# Nanobody substitutions against an MmcQ/YjbR family protein

The starting design was a 112-residue nanobody (VHH) that had no reliably modeled position on its target, a bacterial MmcQ/YjbR family DNA-binding protein. All complexes here were computed, and the binding outcomes drawn from them are predictions, not measurements.

Target sequence: MTADEFRNLALELPGAEERSHMDHPDFRVGGKIFATLGPGEEWGMVKLTPDQQATFVEAEPEAFEPVKGGWGLKGATRVNLDTAREPGVVRALDAAWRNTAPKSLIQKYDRR

Starting binder: EVQLVESGGGLVQAGGSLRLSCVASGIDFSEADLAWYRQPPGNERDWVATIVDDTINYADSVKGRFTVSRDNAKNTLYLQMNSLEPEDTATYYCWDYDENIWGQGTLVTVSS

Residues are numbered sequentially along each chain, not by an antibody scheme.

## Round 1: A35M and D53Y

The substitutions changed binder Ala35 in CDR1 and Asp53 in CDR2, neither with known contacts. The prediction was a worse binder, so the starting design remained the running best. The variant also lacked a dependable pose, leaving the decline unexplained.

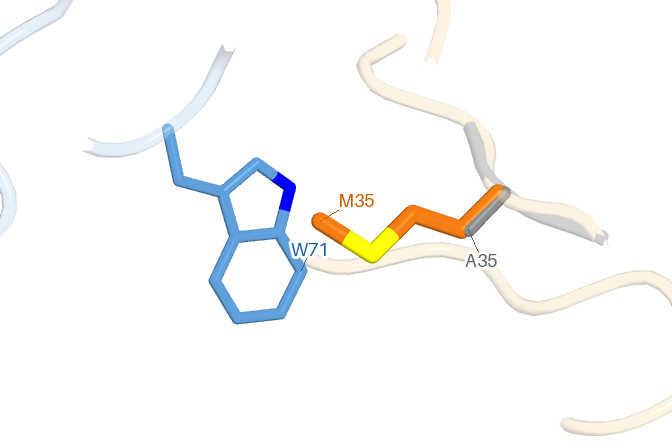
A35M near target Trp71, with the old binder overlaid on the new pose (old side chain gray, new orange, target residues blue). The close-ups each come from a single predicted structure, whose polar contacts are dashed; some don't hold up in repeat predictions, and the text doesn't count them.

## Round 2: Y97F and N100Q

Binder Tyr97 and Asn100, both in CDR3, had no established partners. Carrying Y97F and N100Q, the binder was expected to attach less firmly. Its placement stayed uncertain, and the two effects could not be separated.

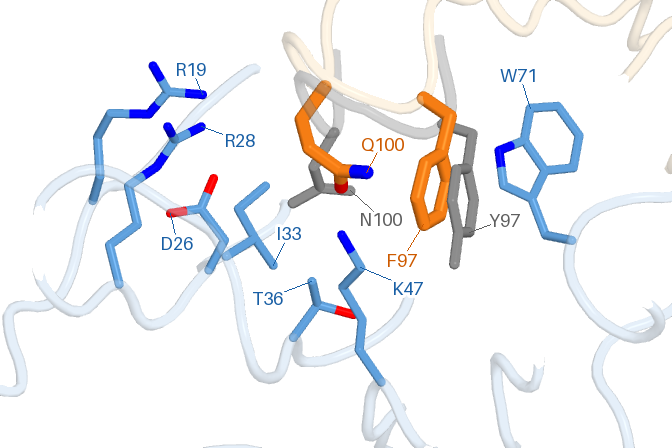
Y97F and N100Q with target Arg19, Asp26, Arg28, Ile33, Thr36, Lys47 and Trp71.

## Round 3: L34E

Binder Leu34 in CDR1, without assignable contacts, became a negatively charged glutamate. Computationally, the variant bound comparably to the running best. No clear pose emerged, and leucine stayed.

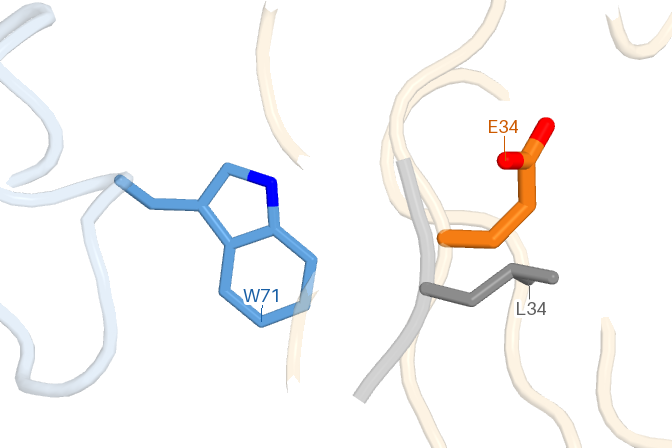
L34E with target Trp71.

## Round 4: L34D

The same leucine became aspartate, a shorter acid. Predicted binding held steady versus the running best. Like glutamate, aspartate left the placement unresolved and was not kept.

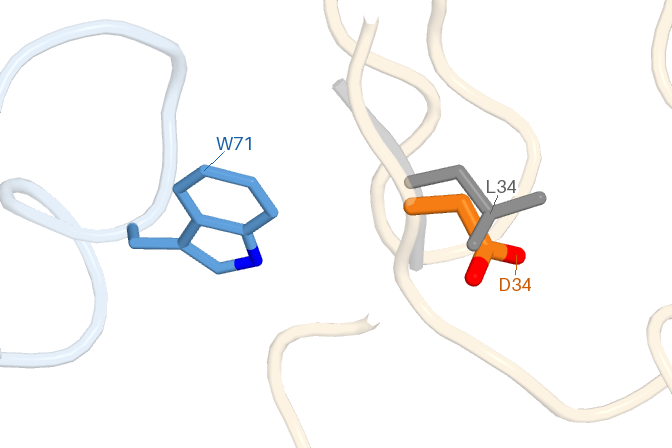
L34D with target Trp71.

## Round 5: T50I

Binder Thr50 in CDR2, its partners unknown, became nonpolar isoleucine. The sequence containing T50I was predicted to bind more loosely and was dropped. Losing the hydroxyl may have mattered, but no trustworthy contacts were available to show this.

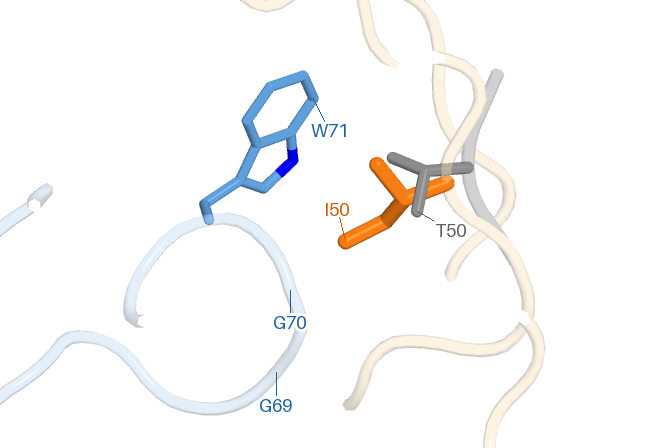
T50I near target Gly69, Gly70 and Trp71, with the old binder overlaid on the new pose.

## Round 6: D98F

Binder Asp98 in CDR3, also without defined contacts, traded its charge for an aromatic ring. The computed result was a worse binder. With no settled pose, the cause remained unclear, and aspartate stayed.

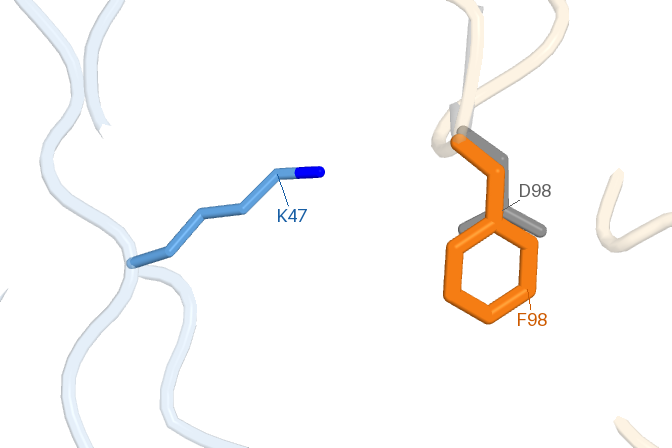
D98F with target Lys47.

## Round 7: N57Y and Y97F

Binder Asn57 in CDR2 became tyrosine, while Tyr97 lost its hydroxyl; neither had identifiable contacts beforehand. Carrying both substitutions, the binder was predicted to attach more firmly, and it became the running best.

A credible pose now appeared. Binder Tyr57 lay against target Gly69, Gly70 and Leu73, while binder Phe97 nestled among target Met45, Lys47, Trp71 and Ala76. Glycines leave backbone accessible to a flat ring, and the largely nonpolar patch around Phe97 plausibly suited phenylalanine. Neither substitution was tested alone, however, and Y97F had also been part of the unfavorable pair in round 2.

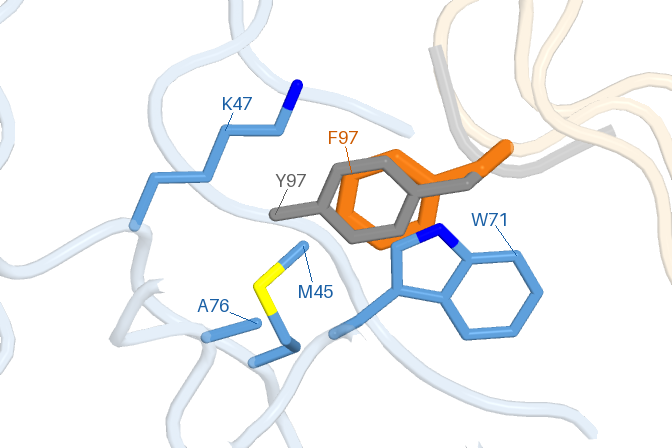
Y97F with target Met45, Lys47, Trp71 and Ala76.

## Round 8: Y57S

Serine replaced the binder ring that covered target Gly69, Gly70 and Leu73. Computationally, this variant bound unfavorably compared with the running best, so tyrosine stayed.

Ser57 made no persistent contact, and binder Thr50 lost its hydrogen bond to the target's Gly69 backbone. Binder Glu44, Val52 and Glu99 gained contacts with target Glu42, Gly70 and Arg19, respectively, but these apparently could not make up for the missing ring and bond.

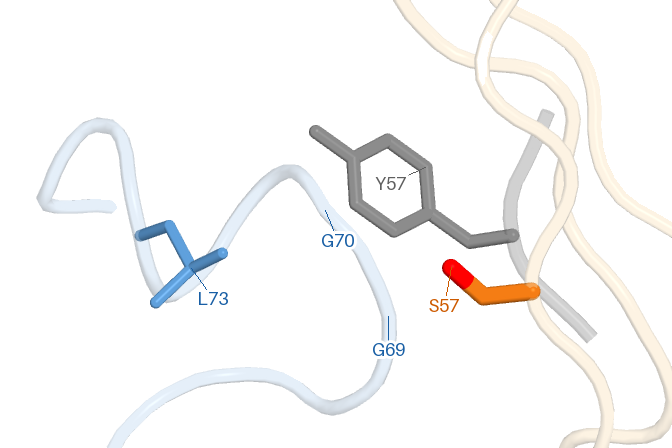
Y57S with target Gly69, Gly70 and Leu73.

## Round 9: N100V

Before becoming valine, binder Asn100 hydrogen-bonded to target Asp26 and the backbone of target His24. Predicted binding deteriorated sharply versus the running best. The variant had no reliable pose and was discarded. Valine's side chain cannot form hydrogen bonds, so the substitution probably removed a polar anchor.

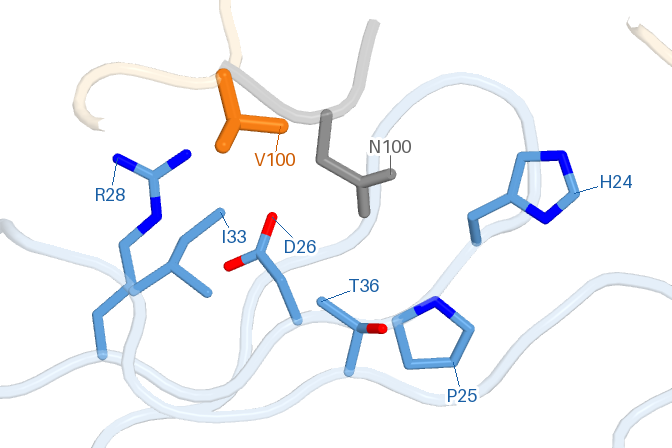
N100V with target His24, Pro25, Asp26, Arg28, Ile33 and Thr36.

## Round 10: F97W

Binder Phe97, seated against target Met45, Lys47, Trp71 and Ala76, became tryptophan. The sequence containing F97W bound more loosely in the prediction and could no longer be placed with confidence. The larger ring may have been too bulky for this patch. Phenylalanine was retained.

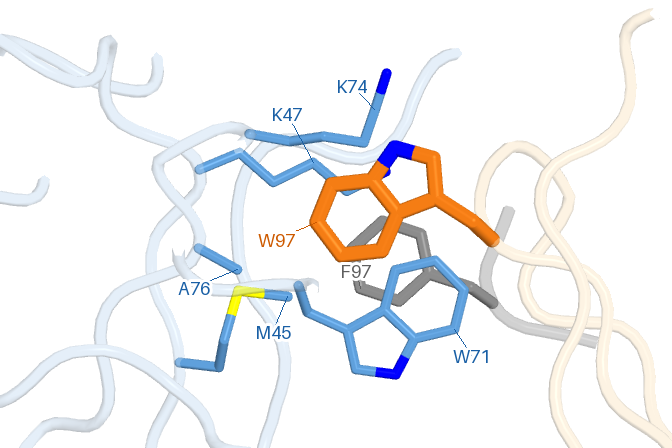
F97W with target Met45, Lys47, Trp71, Lys74 and Ala76.

## Round 11: Y57H

Histidine replaced binder Tyr57, which rested on target Gly69, Gly70 and Leu73. The prediction was essentially no change in binding, and tyrosine stayed.

His57 still covered the glycines, though not Leu73, and the binder's Glu99 backbone gained a hydrogen bond to target Arg19. Set beside the serine result, this suggested that a flat ring over the glycines mattered more than reaching the leucine.

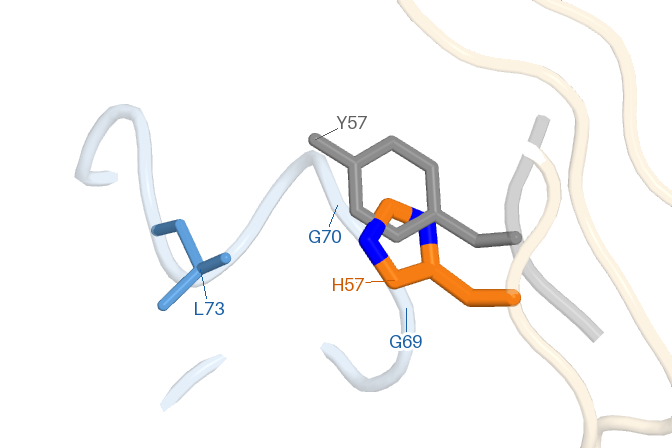
Y57H with target Gly69, Gly70 and Leu73.

## Round 12: T50S

This substitution removed a methyl group from binder Thr50, which touched target Gly69 and Trp71 and hydrogen-bonded to the Gly69 backbone. Carrying T50S, the binder was expected to attach more firmly, and it became the running best.

Ser50 preserved those interactions, while binder Val52 newly pressed against target Gly70, and binder Asp53 against target Lys74. Removing the branch may have let CDR2 settle closer without sacrificing the hydrogen bond.

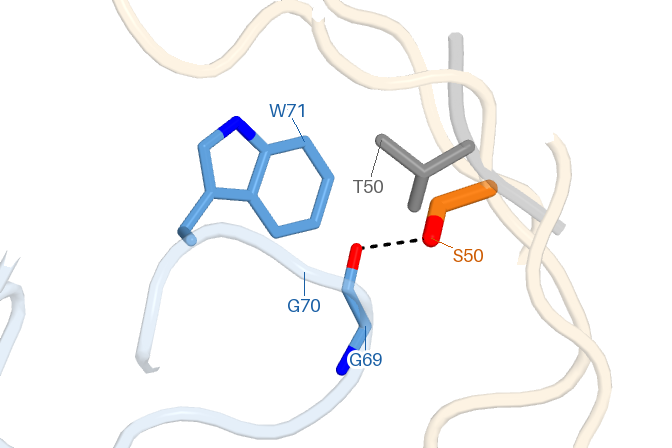
T50S with target Gly69, Gly70 and Trp71.

## Round 13: A35W and D53Y

Large aromatics replaced binder Ala35, which touched target Trp71, and binder Asp53, which lay against target Lys74 in a salt bridge. Computationally, the variant bound very unfavorably compared with the running best and was dropped.

No dependable pose remained. Crowding at position 35, loss of the salt bridge, or both could have been responsible. Round 1 had likewise paired a larger residue 35 with D53Y, so neither round isolated the cause.

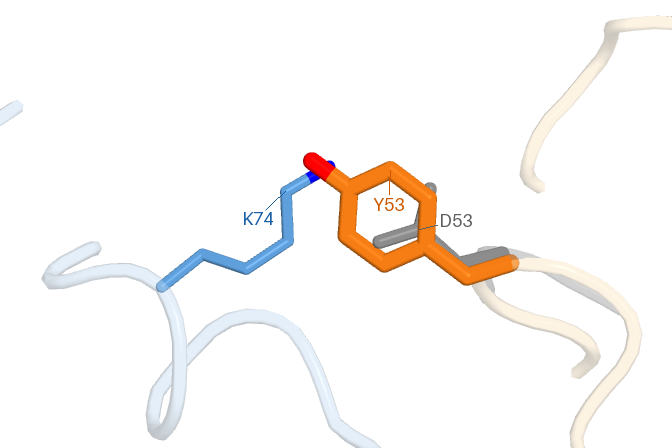
D53Y near target Lys74, with the variant overlaid on the earlier design's pose.

## Round 14: E99D

Binder Glu99 in CDR3, which only grazed target Asp26, Arg28 and Ile33, was shortened to aspartate. Modeled binding held about steady, and glutamate stayed.

Asp99 brushed target Arg28 and Ile33, consistent with a peripheral side chain. Binder Asp98 lost its salt bridge to target Lys47 without evident cost, suggesting that this bridge was dispensable here.

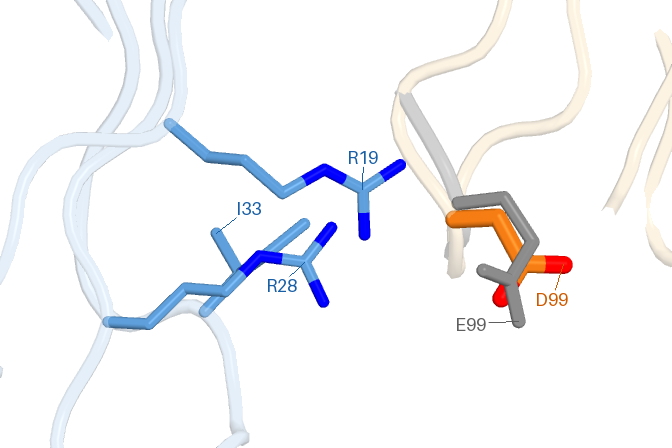
E99D with target Arg19, Arg28 and Ile33.

## Round 15: I101T

Binder Ile101 in CDR3 had no lasting contact with the target. The sequence containing I101T was predicted to bind with roughly unchanged tightness and was not adopted. Thr101 only skimmed target Arg19, so neither side chain seemed to contribute much.

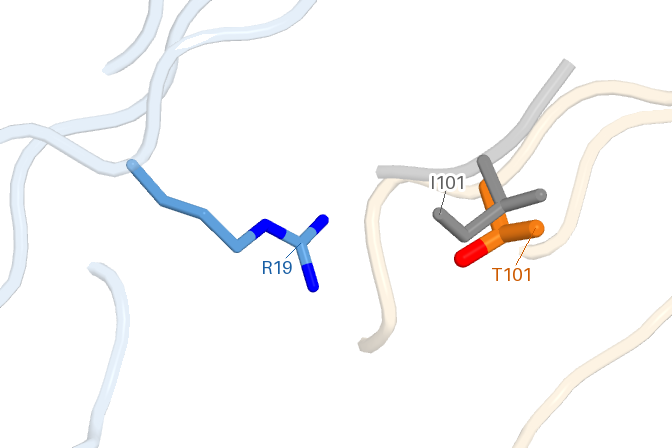
I101T with target Arg19.

## Round 16: S50T and N100A

Binder Ser50, hydrogen-bonded to target Gly69 and touching Trp71, reverted to threonine. Binder Asn100, hydrogen-bonded to target His24 and Asp26, became alanine. The prediction was a far worse binder, and neither substitution was kept.

The pose became uncertain. The reversion presumably gave back the gain from round 12, but the round 7 design had held a pose with Thr50 and differed from this variant only by N100A. That pointed again to the asparagine's hydrogen bonds.

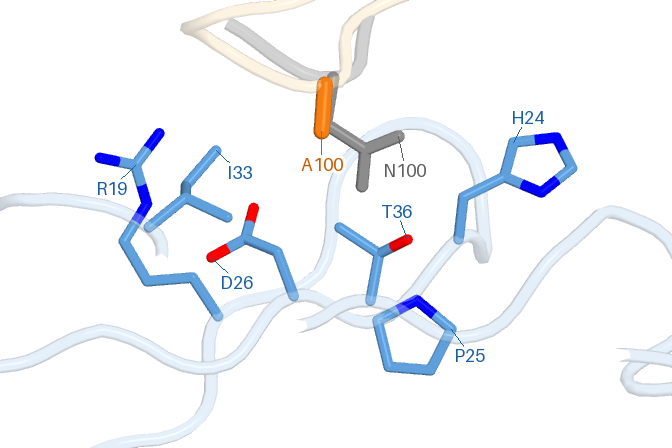
N100A with target Arg19, His24, Pro25, Asp26, Ile33 and Thr36.

## Round 17: S50D

Aspartate replaced binder Ser50, which contacted target Gly69 and Trp71 and hydrogen-bonded to the Gly69 backbone. Carrying S50D, the binder was predicted to attach more firmly and became the running best.

Asp50 still touched target Gly69 but hydrogen-bonded to the Gly70 backbone instead. Binder framework residue Asp46 gained a salt bridge with target Lys68, while binder Tyr57 lost contact with target Gly69. Gly70 lay at the start of a target helix, where free backbone NH groups often welcome a carboxylate, which may explain the gain.

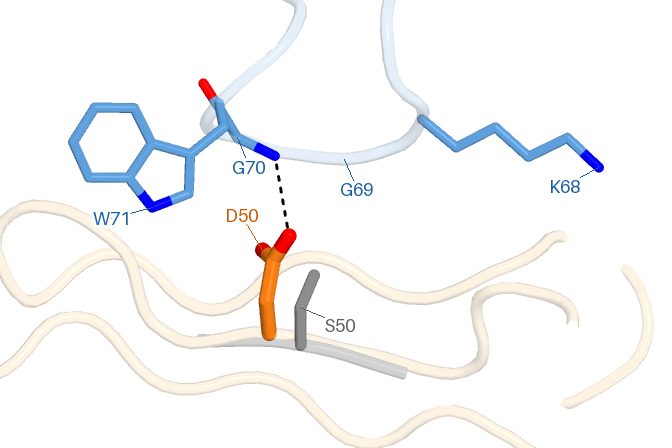
S50D with target Lys68, Gly69, Gly70 and Trp71.

## The resulting design

The best design overall came from round 17 and differed from the start by T50D, N57Y and Y97F. Its predicted binding was far better than the starting design's, although confidence in the modeled interface was only moderate.

Final binder: EVQLVESGGGLVQAGGSLRLSCVASGIDFSEADLAWYRQPPGNERDWVADIVDDTIYYADSVKGRFTVSRDNAKNTLYLQMNSLEPEDTATYYCWDFDENIWGQGTLVTVSS

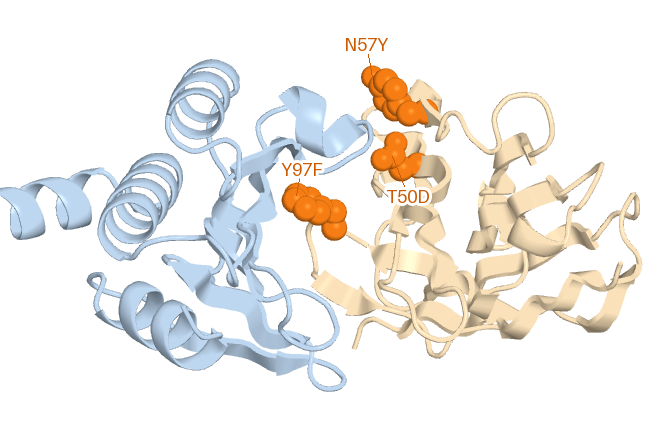
The whole final complex, with the target pale blue, the binder pale orange and side chains differing from the start as orange spheres.

## What this target wants from a binder

In the binder's CDR3, the predictions favored phenylalanine at 97 against target Met45, Lys47, Trp71 and Ala76, and asparagine at 100 for hydrogen bonds to target Asp26 and the His24 backbone. In CDR2, they favored a flat ring at 57, either tyrosine or histidine, near target Gly70. Position 50 did best with a small polar residue, unbranched at the beta carbon, that could bond to the target's glycine backbone: aspartate led, followed by serine and then threonine.

Acidic binder residues surrounded these contacts in the final model, with Glu44, Asp46, Asp53 and Asp98 pairing with target Arg78, Lys68, Lys74 and Lys47, respectively. No single bridge was shown to be essential, and Glu44 also sat near the like charge of target Glu42. Binder positions 99 and 101 tolerated the modest changes tried.

The predictions argued against nonpolar replacements for binder Asn100, tryptophan at 97, serine at 57, and a bulky residue 35 combined with D53Y. Isoleucine at 50 and phenylalanine at 98 were also disfavored, though both were tested only in the starting design.